Our target is a winged helix-turn-helix transcriptional regulator from an unclassified member of the Theionarchaea, possibly just one domain of it. The site is mostly helical, with neighbouring loops and strands, and the binder is an antibody Fv.

Here is the target: MDEKKEEDFLRVISLKGTRDILKYLDKHGMAQHQQLDAFINTCTLNRRLNQLLKYSLIQHHLDKKDARREWYSLTERGKKILKHLEDMILAVEGPYIDSR

And here is our starting design: VH: QVQLVQSGAEVKKPGSSVKVSCKASGGSITDGKVGWVRQAPGQGLEWVGSVTALEGVANYARKFQGRVTITADKSSNIAYMELTSLRFEDTAVYYCARDGYDDVGEGGGGVWVEMLVWGQGTTVTVSS VL: QSALTQPPSASGSPGQSVTISCTGTYNDIEDDDSFSWYQQHAGKVPKLMIFEVSKRPSGVPDRFSGSKSGNTASLTVSGLQAEDEADYYCSSGSDDDNPTVFGGGTKLTVL

Predicted structure:
Amino acid sequence: MDEKKEEDFLRVISLKGTRDILKYLDKHGMAQHQQLDAFINTCTLNRRLNQLLKYSLIQHHLDKKDARREWYSLTERGKKILKHLEDMILAVEGPYIDSR
Amino acid sequence: QVQLVQSGAEVKKPGSSVKVSCKASGGSITDGKVGWVRQAPGQGLEWVGSVTALEGVANYARKFQGRVTITADKSSNIAYMELTSLRFEDTAVYYCARDGYDDVGEGGGGVWVEMLVWGQGTTVTVSS
Amino acid sequence: QSALTQPPSASGSPGQSVTISCTGTYNDIEDDDSFSWYQQHAGKVPKLMIFEVSKRPSGVPDRFSGSKSGNTASLTVSGLQAEDEADYYCSSGSDDDNPTVFGGGTKLTVL
């Protein structure tokens, strides 16, 4: 992965909408667009979903009978990334104690 | 083909409340987020808030926080906006608008689009 | 109270091109494609013309185009026709205080 792709990935991962989507999917197993739209502006949601699909953090499911019946779920990579994000946040929580 | 039909015009006194309804036909209010936009006479569009009927979650513009309640009743297929403590400056046309799925082509799939379908508007006049 | 600034009016002759600007408060918006444009004829309901900066909903003529440079979105109406006379509003979903914010509107006159 070249430096620009790494920078782009890290930027996408740092956005609040990214964590909110990954956490929702982890908690509920799946989500429709309309469920995620409850806490992310529609335009931003469209862009975030495309970015998360690009990096294979989520996968898209489509009902062939009705294209409006679509949903998303976490991939195994997405689960790992979410755990890593949560672990990084935990590592900086609380006061720093110098253990010499 | 979804249509949004709003309740009729209302004349209200300052300090009272108004509840505007927005009924979907040819589609469901759960198919997309329902937003509310108002327009005072001779003025521009102003976003009031929205509700996602599937989750029951509402968001409000900061200006209206504490005075507005936006809800959806899935069984009747109606969204509501209630504005309390009415003032003269609340005189406006109130629109509901639902997100929609825009099919961009046979082979390309579609995209969700904010405020694609609009109701006809409800005139609310606040007068003594 | 809108954080999006539009000129109050614009005009052009039939067949010409007119561009309407919409300037927001700049923040770090490299990935922000939230700008939309709405058309409203007098006495009519608004109609979505452009979403996600430059995309047209089905049924909107391709003489309506959108673009963005920095924190300024632009709507260009080419091949201007009498029926294009209307008010035009930009909107954005990136405002921290409001998920959706409208500009003050631009009255487009066809001369």
């Amino acid at each position: 992965m070249d430096e620009k792709k790494e920078e782009d990935f890290l930027r996408v991962i740092s956005l609040k909408g990214t964590r909110d989507i990954l956490k929702y999917l982890d908690k509920h197993g799946m989500a429709q667009h309309q469920q995620l739209d409850a806490f992310i502006n529609t335009c931003t949601l469209n862009r975030r979903l495309n970015q998360l699909l690009k990096y294979s953090l989520i996968q898209h499911h489509l009902d062939k009978k009705d294209a409006r019946r679509e949903w998303y779920s976490l991939t195994e990579r997405g689960k790992k990334i979410l755990k890593h994000l949560e672990d990084m946040i935990l590592a900086v929580e609380g006061p720093y104690i110098d253990s010499r | 083909q979804v249509q949004l039909v709003q309740s009729g015009a209302e004349v209200k006194k300052p300090g009272s409340s108004v509840k505007v309804s927005c009924k979907a036909s040819g589609g469901s209010i759960t198919d997309g987020k329902v937003g509310w936009v108002r327009q005072a006479p001779g003025q521009g569009l102003e976003w009031v808030g929205s509700v996602t009927a599937l989750e029951g979650v509402a968001n409000y513009a900061r200006k209206f926080q504490g005075r507005v309640t936006i809800t959806a009743d899935k069984s009747s297929n109606i969204a509501y906006m209630e504005l309390t403590s009415l003032r003269f400056e609340d005189t406006a046309v109130y629109y509901c608008a639902r997100d929609g799925y825009d099919d961009v082509g046979e082979g390309g799939g579609g995209v969700w689009v904010e405020m694609l379908v609009w109701g006809q508007g409800t005139t609310v006049t606040v007068s003594s | 109270q809108s954080a999006l600034t539009q000129p109050p009016s614009a005009s052009g002759s039939p067949g010409q091109s007119v561009t309407i600007s919409c300037t927001g408060t700049y923040n770090d918006i490299e990935d922000d494609d939230s700008f939309s444009w709405y058309q409203q004829h007098a006495g009519k309901v608004p109609k979505l013309m452009i979403f996600e900066v430059s995309k047209r909903p089905s049924g909107v003529p391709d003489r309506f185009s959108g673009s963005k440079s920095g924190n300024t979105a632009s709507l260009t109406v080419s091949g201007l026709q009498a029926e294009d006379e209307a008010d035009y509003y930009c909107s954005s979903g990136s405002d921290d205080d409001n998920p959706t914010v409208f500009g003050g509107g631009t009255k487009l006159t066809v001369l």

Numbering runs sequentially along each chain. I call binder residues heavy or light; all others belong to the target. Every structure and outcome comes from comparing predicted interfaces, so nothing here is measured.

## Design 1: heavy E55Y

We begin in CDR-H2, where heavy E55 hydrogen-bonds to the target's Y24 and Q35 and rests against Q35 and A38. The thing to know about heavy E55Y is that it weakens the predicted interaction. The variant settles into no reliable pose, so we can only guess that the ring is too bulky here. The start remains our working design.

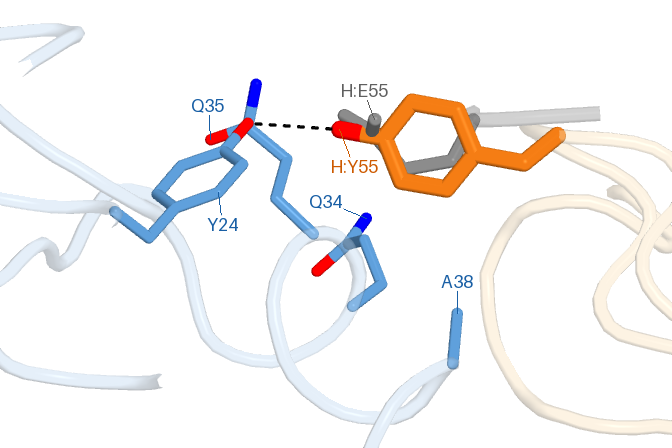
Heavy E55Y, with the old side chain gray, the new one orange, and target Y24, Q34, Q35 and A38 blue. Throughout, dashed lines are the polar contacts of just the one model drawn; the discussion ignores those that don't recur across predictions.

## Design 2: light P99H

Light P99, in CDR-L3, has no lasting contact with the target. The predicted verdict on light P99H is an improved binder, and it becomes the working design. The histidine only grazes N41. Elsewhere, heavy Y101 gains a hydrogen bond to E70, while heavy K33 loses its salt bridge to D37. Removing proline may free the backbone, though the contacts don't clearly explain the gain.

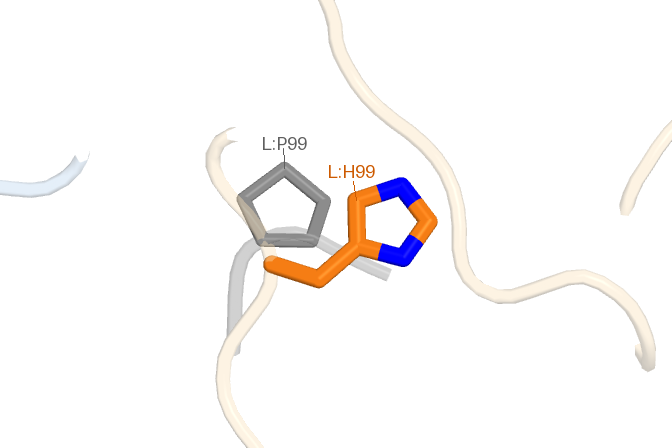
Light P99H, with no target residue near enough to draw.

## Design 3: heavy T52S/G109R

Heavy T52, in CDR-H2, now lies against D37, and heavy G109, in CDR-H3, brushes L62. Placed in the working design, heavy T52S/G109R shifts predicted binding favorably, so we keep both. The serine sits against A38, while the arginine hydrogen-bonds to N50 and lies on H60. Light N98 also engages A38 and F39. A closer fit at the helix or the arginine's reach could be responsible.

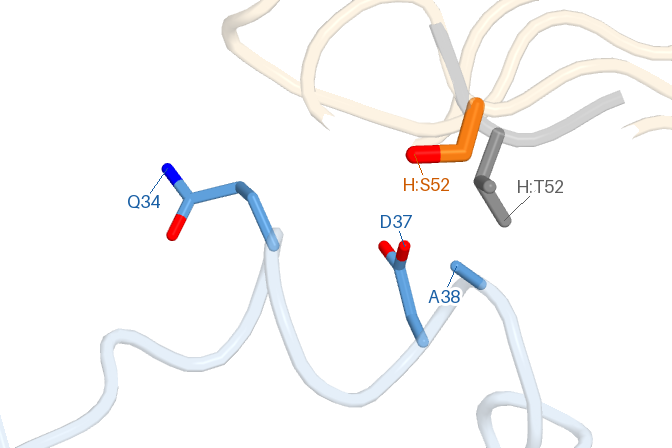
Heavy T52S with target Q34, D37 and A38.

## Design 4: heavy N59W/light N98S

Heavy N59, in CDR-H2, just reaches A38. Light N98, in CDR-L3, hydrogen-bonds to the backbone of D37 and A38 and nestles against F39 and I40. Heavy N59W/light N98S yields a binder expected to grip less firmly, and we drop it. The tryptophan covers A38, but heavy V57 loses its contact there, and the serine only skims the target. Serine may be too short for those backbone bonds, or tryptophan may crowd its neighbours.

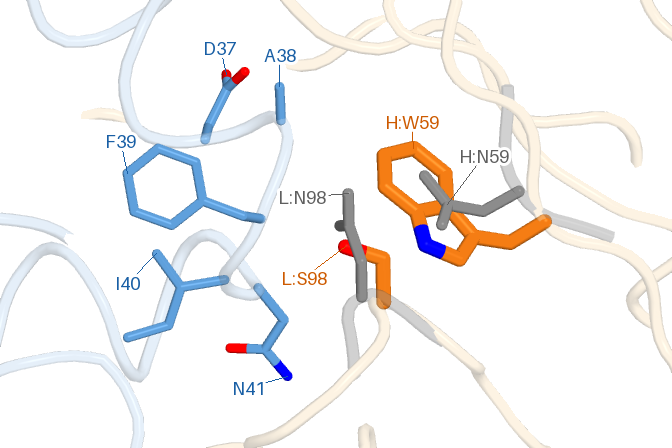
Light N98S and heavy N59W with target D37, A38, F39, I40 and N41.

## Design 5: heavy S52T/light E30D

Heavy S52 rests on A38, and light E30, in CDR-L1, has glancing contact with R11, L15 and R47. Looking at heavy S52T/light E30D, the predicted verdict is unfavorable, so the working design stands. The threonine still meets A38, and the aspartate brushes L15, K16 and R48. Light N98 leaves F39, and light H99 loses a backbone hydrogen bond to N41. Threonine's extra methyl may disturb the fit, but the shorter acid could also matter.

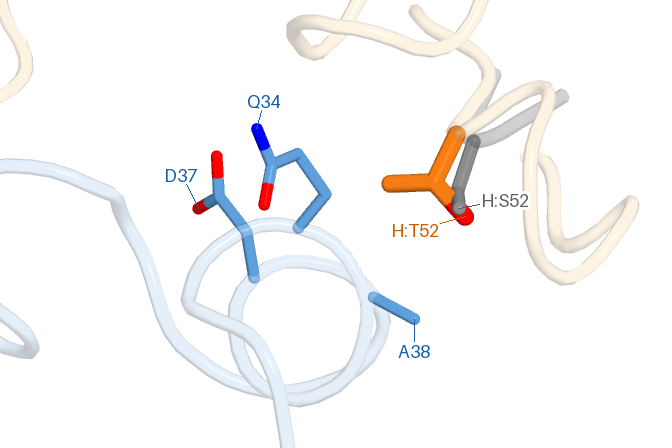
Heavy S52T with target Q34, D37 and A38.

## Design 6: heavy D31N/N59D

Both residues are peripheral: heavy D31, in CDR-H1, grazes Q34, and heavy N59 grazes A38. What to know about heavy D31N/N59D is that it leaves the predicted interaction about the same, so neither is kept. Both replacements touch just as lightly, and hydrogen bonds elsewhere come and go. Charge probably matters little at such loose contacts.

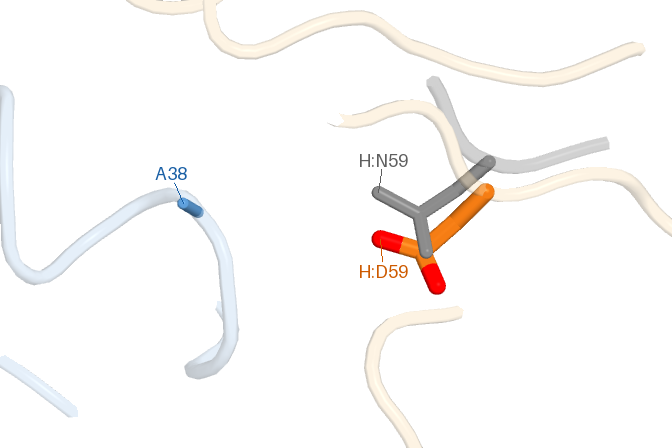
Heavy N59D with target A38.

## Design 7: heavy D103F

Heavy D103, in CDR-H3, has no consistent partner on the target. For heavy D103F, the modelled verdict is an equivalent binder, and the working design stays. The ring lies against R68, a sensible pairing of an aromatic with a cation, but perhaps one too exposed to add much.

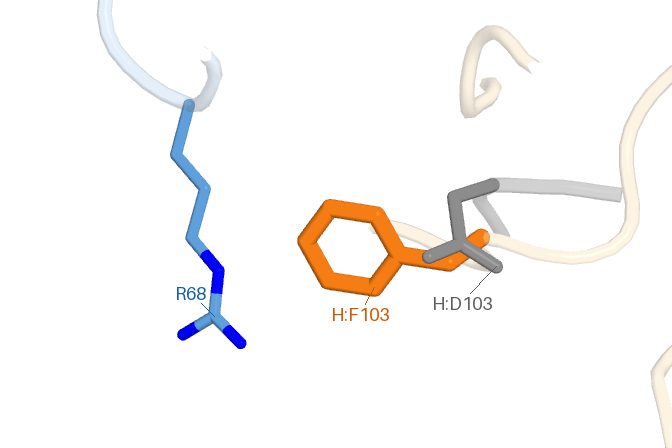
Heavy D103F with target R68.

## Design 8: heavy W112L

Heavy W112, in CDR-H3, presses on H33 and Q34, and its backbone hydrogen-bonds to N46. In the working design, heavy W112L shifts predicted binding unfavorably, so the tryptophan stays. Leucine meets H33, D37 and T42 but gives up Q34 and the N46 bond, and heavy Y101 loses its bond to E70. The broad, flat ring probably braces the loop in a way leucine cannot.

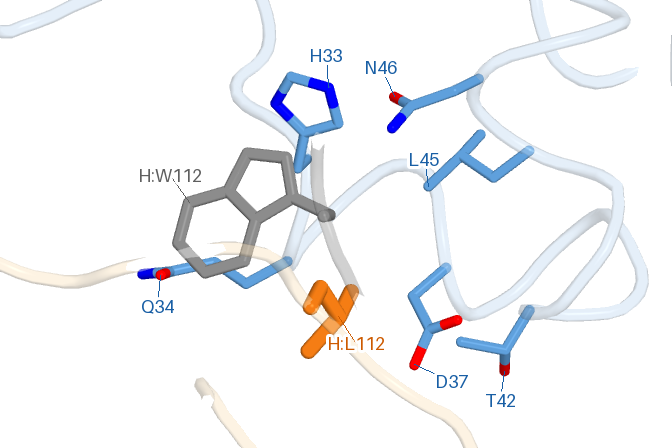
Heavy W112L with target H33, Q34, D37, T42, L45 and N46.

## Design 9: heavy D31G/light S34T

Heavy D31 skims Q34, while light S34, in CDR-L1, sits against C43. Heavy D31G/light S34T yields a binder predicted to hold about as firmly, and we leave it behind. Glycine makes no lasting contact, and threonine keeps C43. Apparently the aspartate is dispensable and there is room for a methyl beside C43.

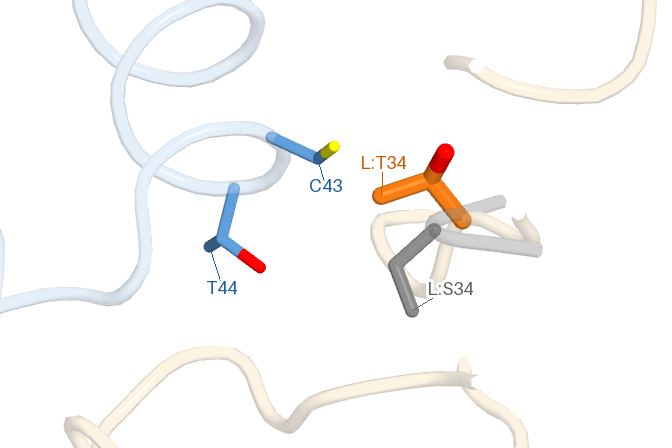
Light S34T with target C43 and T44.

## Design 10: heavy D31E/R109S

Again we have heavy D31 at the edge of Q34, now with heavy R109, which bonds to N50 and rests on H60. For heavy D31E/R109S, the computed verdict is neutral, and the working design is unchanged. The longer acid forms a salt bridge with R68, while the serine falls out of contact. Either gain offsets loss, or the arginine matters less than its contacts suggest.

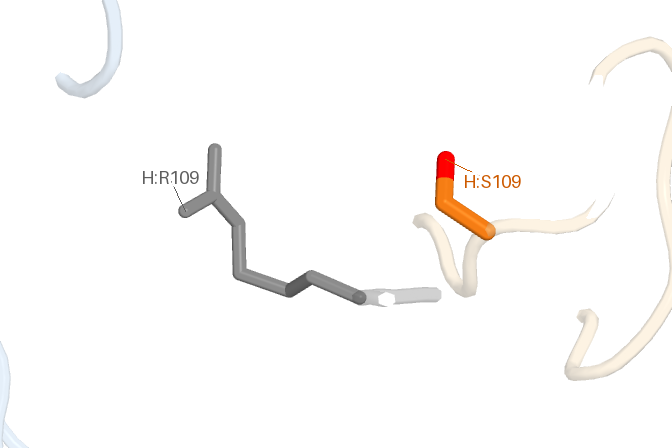
Heavy R109S, with the old binder laid onto the new pose and no target residue near enough to draw.

## Design 11: heavy K33S/N59D

Heavy K33, in CDR-H1, lies along D37 and hydrogen-bonds to its backbone; heavy N59 brushes A38. The point about heavy K33S/N59D is that it weakens the modelled interaction, so we discard it. The serine still bonds to D37, but the aspartate loses touch, and light N98 loses its hold on D37, A38 and F39. Since heavy N59D was tolerated in another pairing, I suspect the loss of lysine's length and charge.

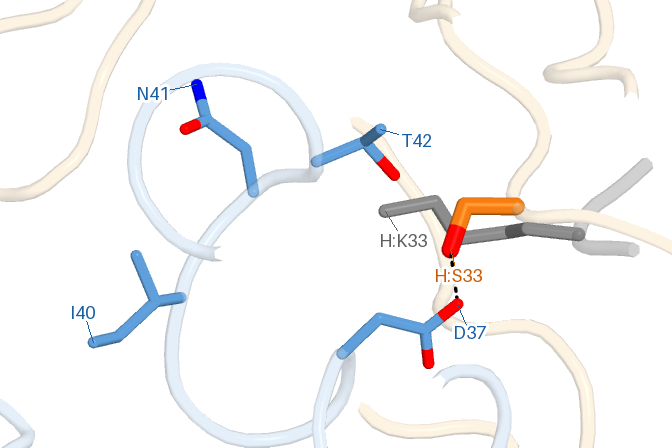
Heavy K33S with target D37, I40, N41 and T42.

## Design 12: heavy D103F/V113Y

Within CDR-H3, heavy D103 lacks a stable contact and heavy V113 only grazes T42. The predicted verdict on heavy D103F/V113Y is an improved binder, our new working design. The phenylalanine again meets R68, and the tyrosine still only grazes T42. Heavy K33 gains a bond to the I40 backbone, heavy D99 settles on T42, and heavy R109 reaches L53. Heavy D103F alone was neutral, so the tyrosine appears to matter, alone or in partnership, perhaps by shaping the loop.

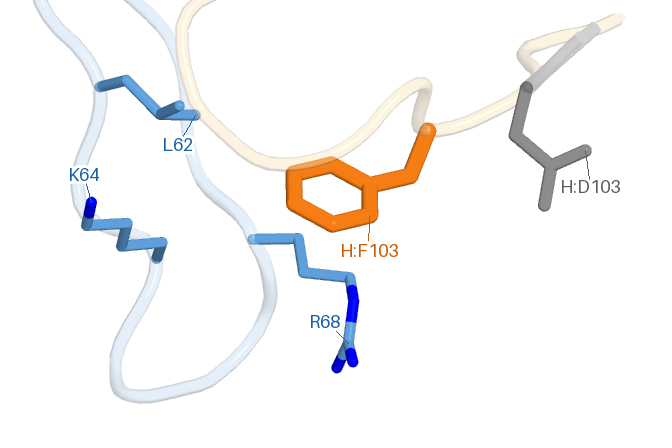
Heavy D103F with target L62, K64 and R68, the old binder laid onto the new pose.

## Design 13: heavy E55P/G110F

Heavy E55 now simply rests on Q35 and A38, and heavy G110, in CDR-H3, bonds to E70 through its backbone. Placed in the working design, heavy E55P/G110F leaves predicted binding about where it was, so we don't adopt it. Proline keeps Q35. Phenylalanine retains the backbone bond and spreads over L62, R68, R69 and E70, but heavy Y101 loses its E70 bond. The added packing may merely offset the losses.

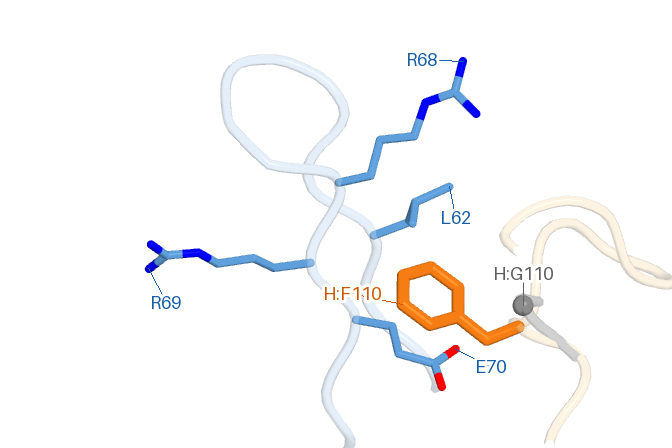
Heavy G110F with target L62, R68, R69 and E70.

## Design 14: heavy D99H/R109Y

Heavy D99, in CDR-H3, hydrogen-bonds to T42 and rests on it, despite the like charge of nearby D37. Heavy R109 bonds to N50 and Y72 and lies across L53 and H60. Heavy D99H/R109Y yields a binder with a weaker expected grip, and we set it aside. Histidine keeps the T42 bond, and tyrosine keeps the packing without arginine's hydrogen bonds. Heavy E114 also loses N41 and T42. Those losses may outweigh any relief of repulsion, though we can't separate the substitutions.

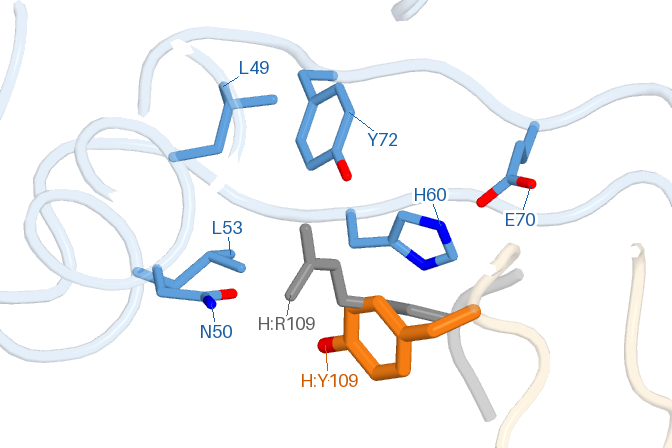
Heavy R109Y with target L49, N50, L53, H60, E70 and Y72.

## Design 15: heavy Y101R/Y113W

In CDR-H3, heavy Y101 lies on E70 and hydrogen-bonds to it, while heavy Y113 brushes T42. Looking at heavy Y101R/Y113W, the predicted verdict is unfavorable, so both tyrosines stay. The arginine forms a salt bridge with E70 but lies against the positive R68, and the tryptophan hardly reaches T42. Heavy K33, D99 and E114 lose contacts along I40 to T42. Either charge repulsion or a crowded loop could explain this.

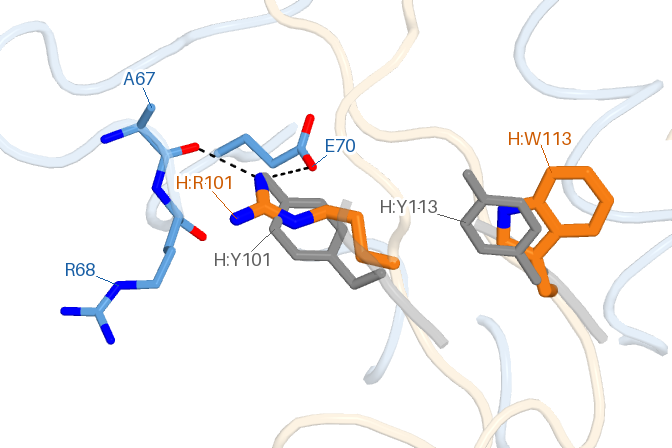
Heavy Y101R and Y113W with target A67, R68 and E70.

## What the target wants

The best overall is design 12, carrying heavy T52S/D103F/G109R/V113Y and light P99H. It has a confidently modelled interface and is predicted to bind far better than the start.

Here is its sequence: VH: QVQLVQSGAEVKKPGSSVKVSCKASGGSITDGKVGWVRQAPGQGLEWVGSVSALEGVANYARKFQGRVTITADKSSNIAYMELTSLRFEDTAVYYCARDGYDFVGEGGRGVWYEMLVWGQGTTVTVSS VL: QSALTQPPSASGSPGQSVTISCTGTYNDIEDDDSFSWYQQHAGKVPKLMIFEVSKRPSGVPDRFSGSKSGNTASLTVSGLQAEDEADYYCSSGSDDDNHTVFGGGTKLTVL

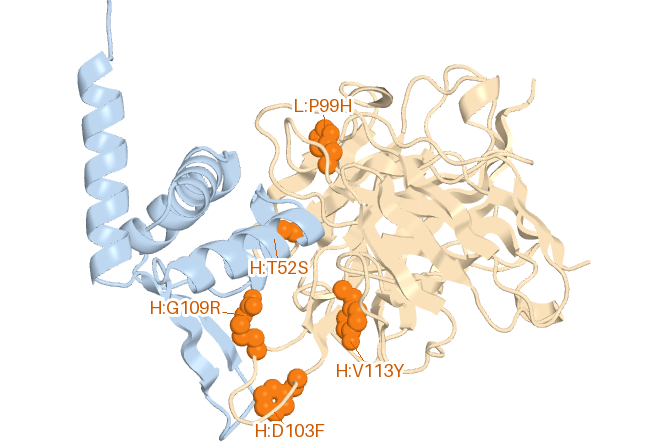
The final complex, target pale blue and binder pale orange, with side chains that differ from the start as orange spheres.

The predictions favor a polar hold on the target's D37 to T42 stretch, with lysine at heavy 33, small serine at heavy 52, acids at heavy 99 and 114, asparagine at light 98 and histidine at light 99. Light D31 and D32 complement the charge of R47.

In CDR-H3, they favor tryptophan at heavy 112 against H33 and Q34, tyrosine at heavy 101 against E70, and tyrosine at heavy 113 together with phenylalanine at heavy 103. Arginine at heavy 109 reaches N50 and Y72, though it may be replaceable, and heavy 31 is permissive.

The clearest substitutions to avoid are tyrosine at heavy 55 and leucine at heavy 112. Paired substitutions also caution against shortening heavy K33 or light N98, and against assuming that an extra salt bridge or more packing will improve predicted binding.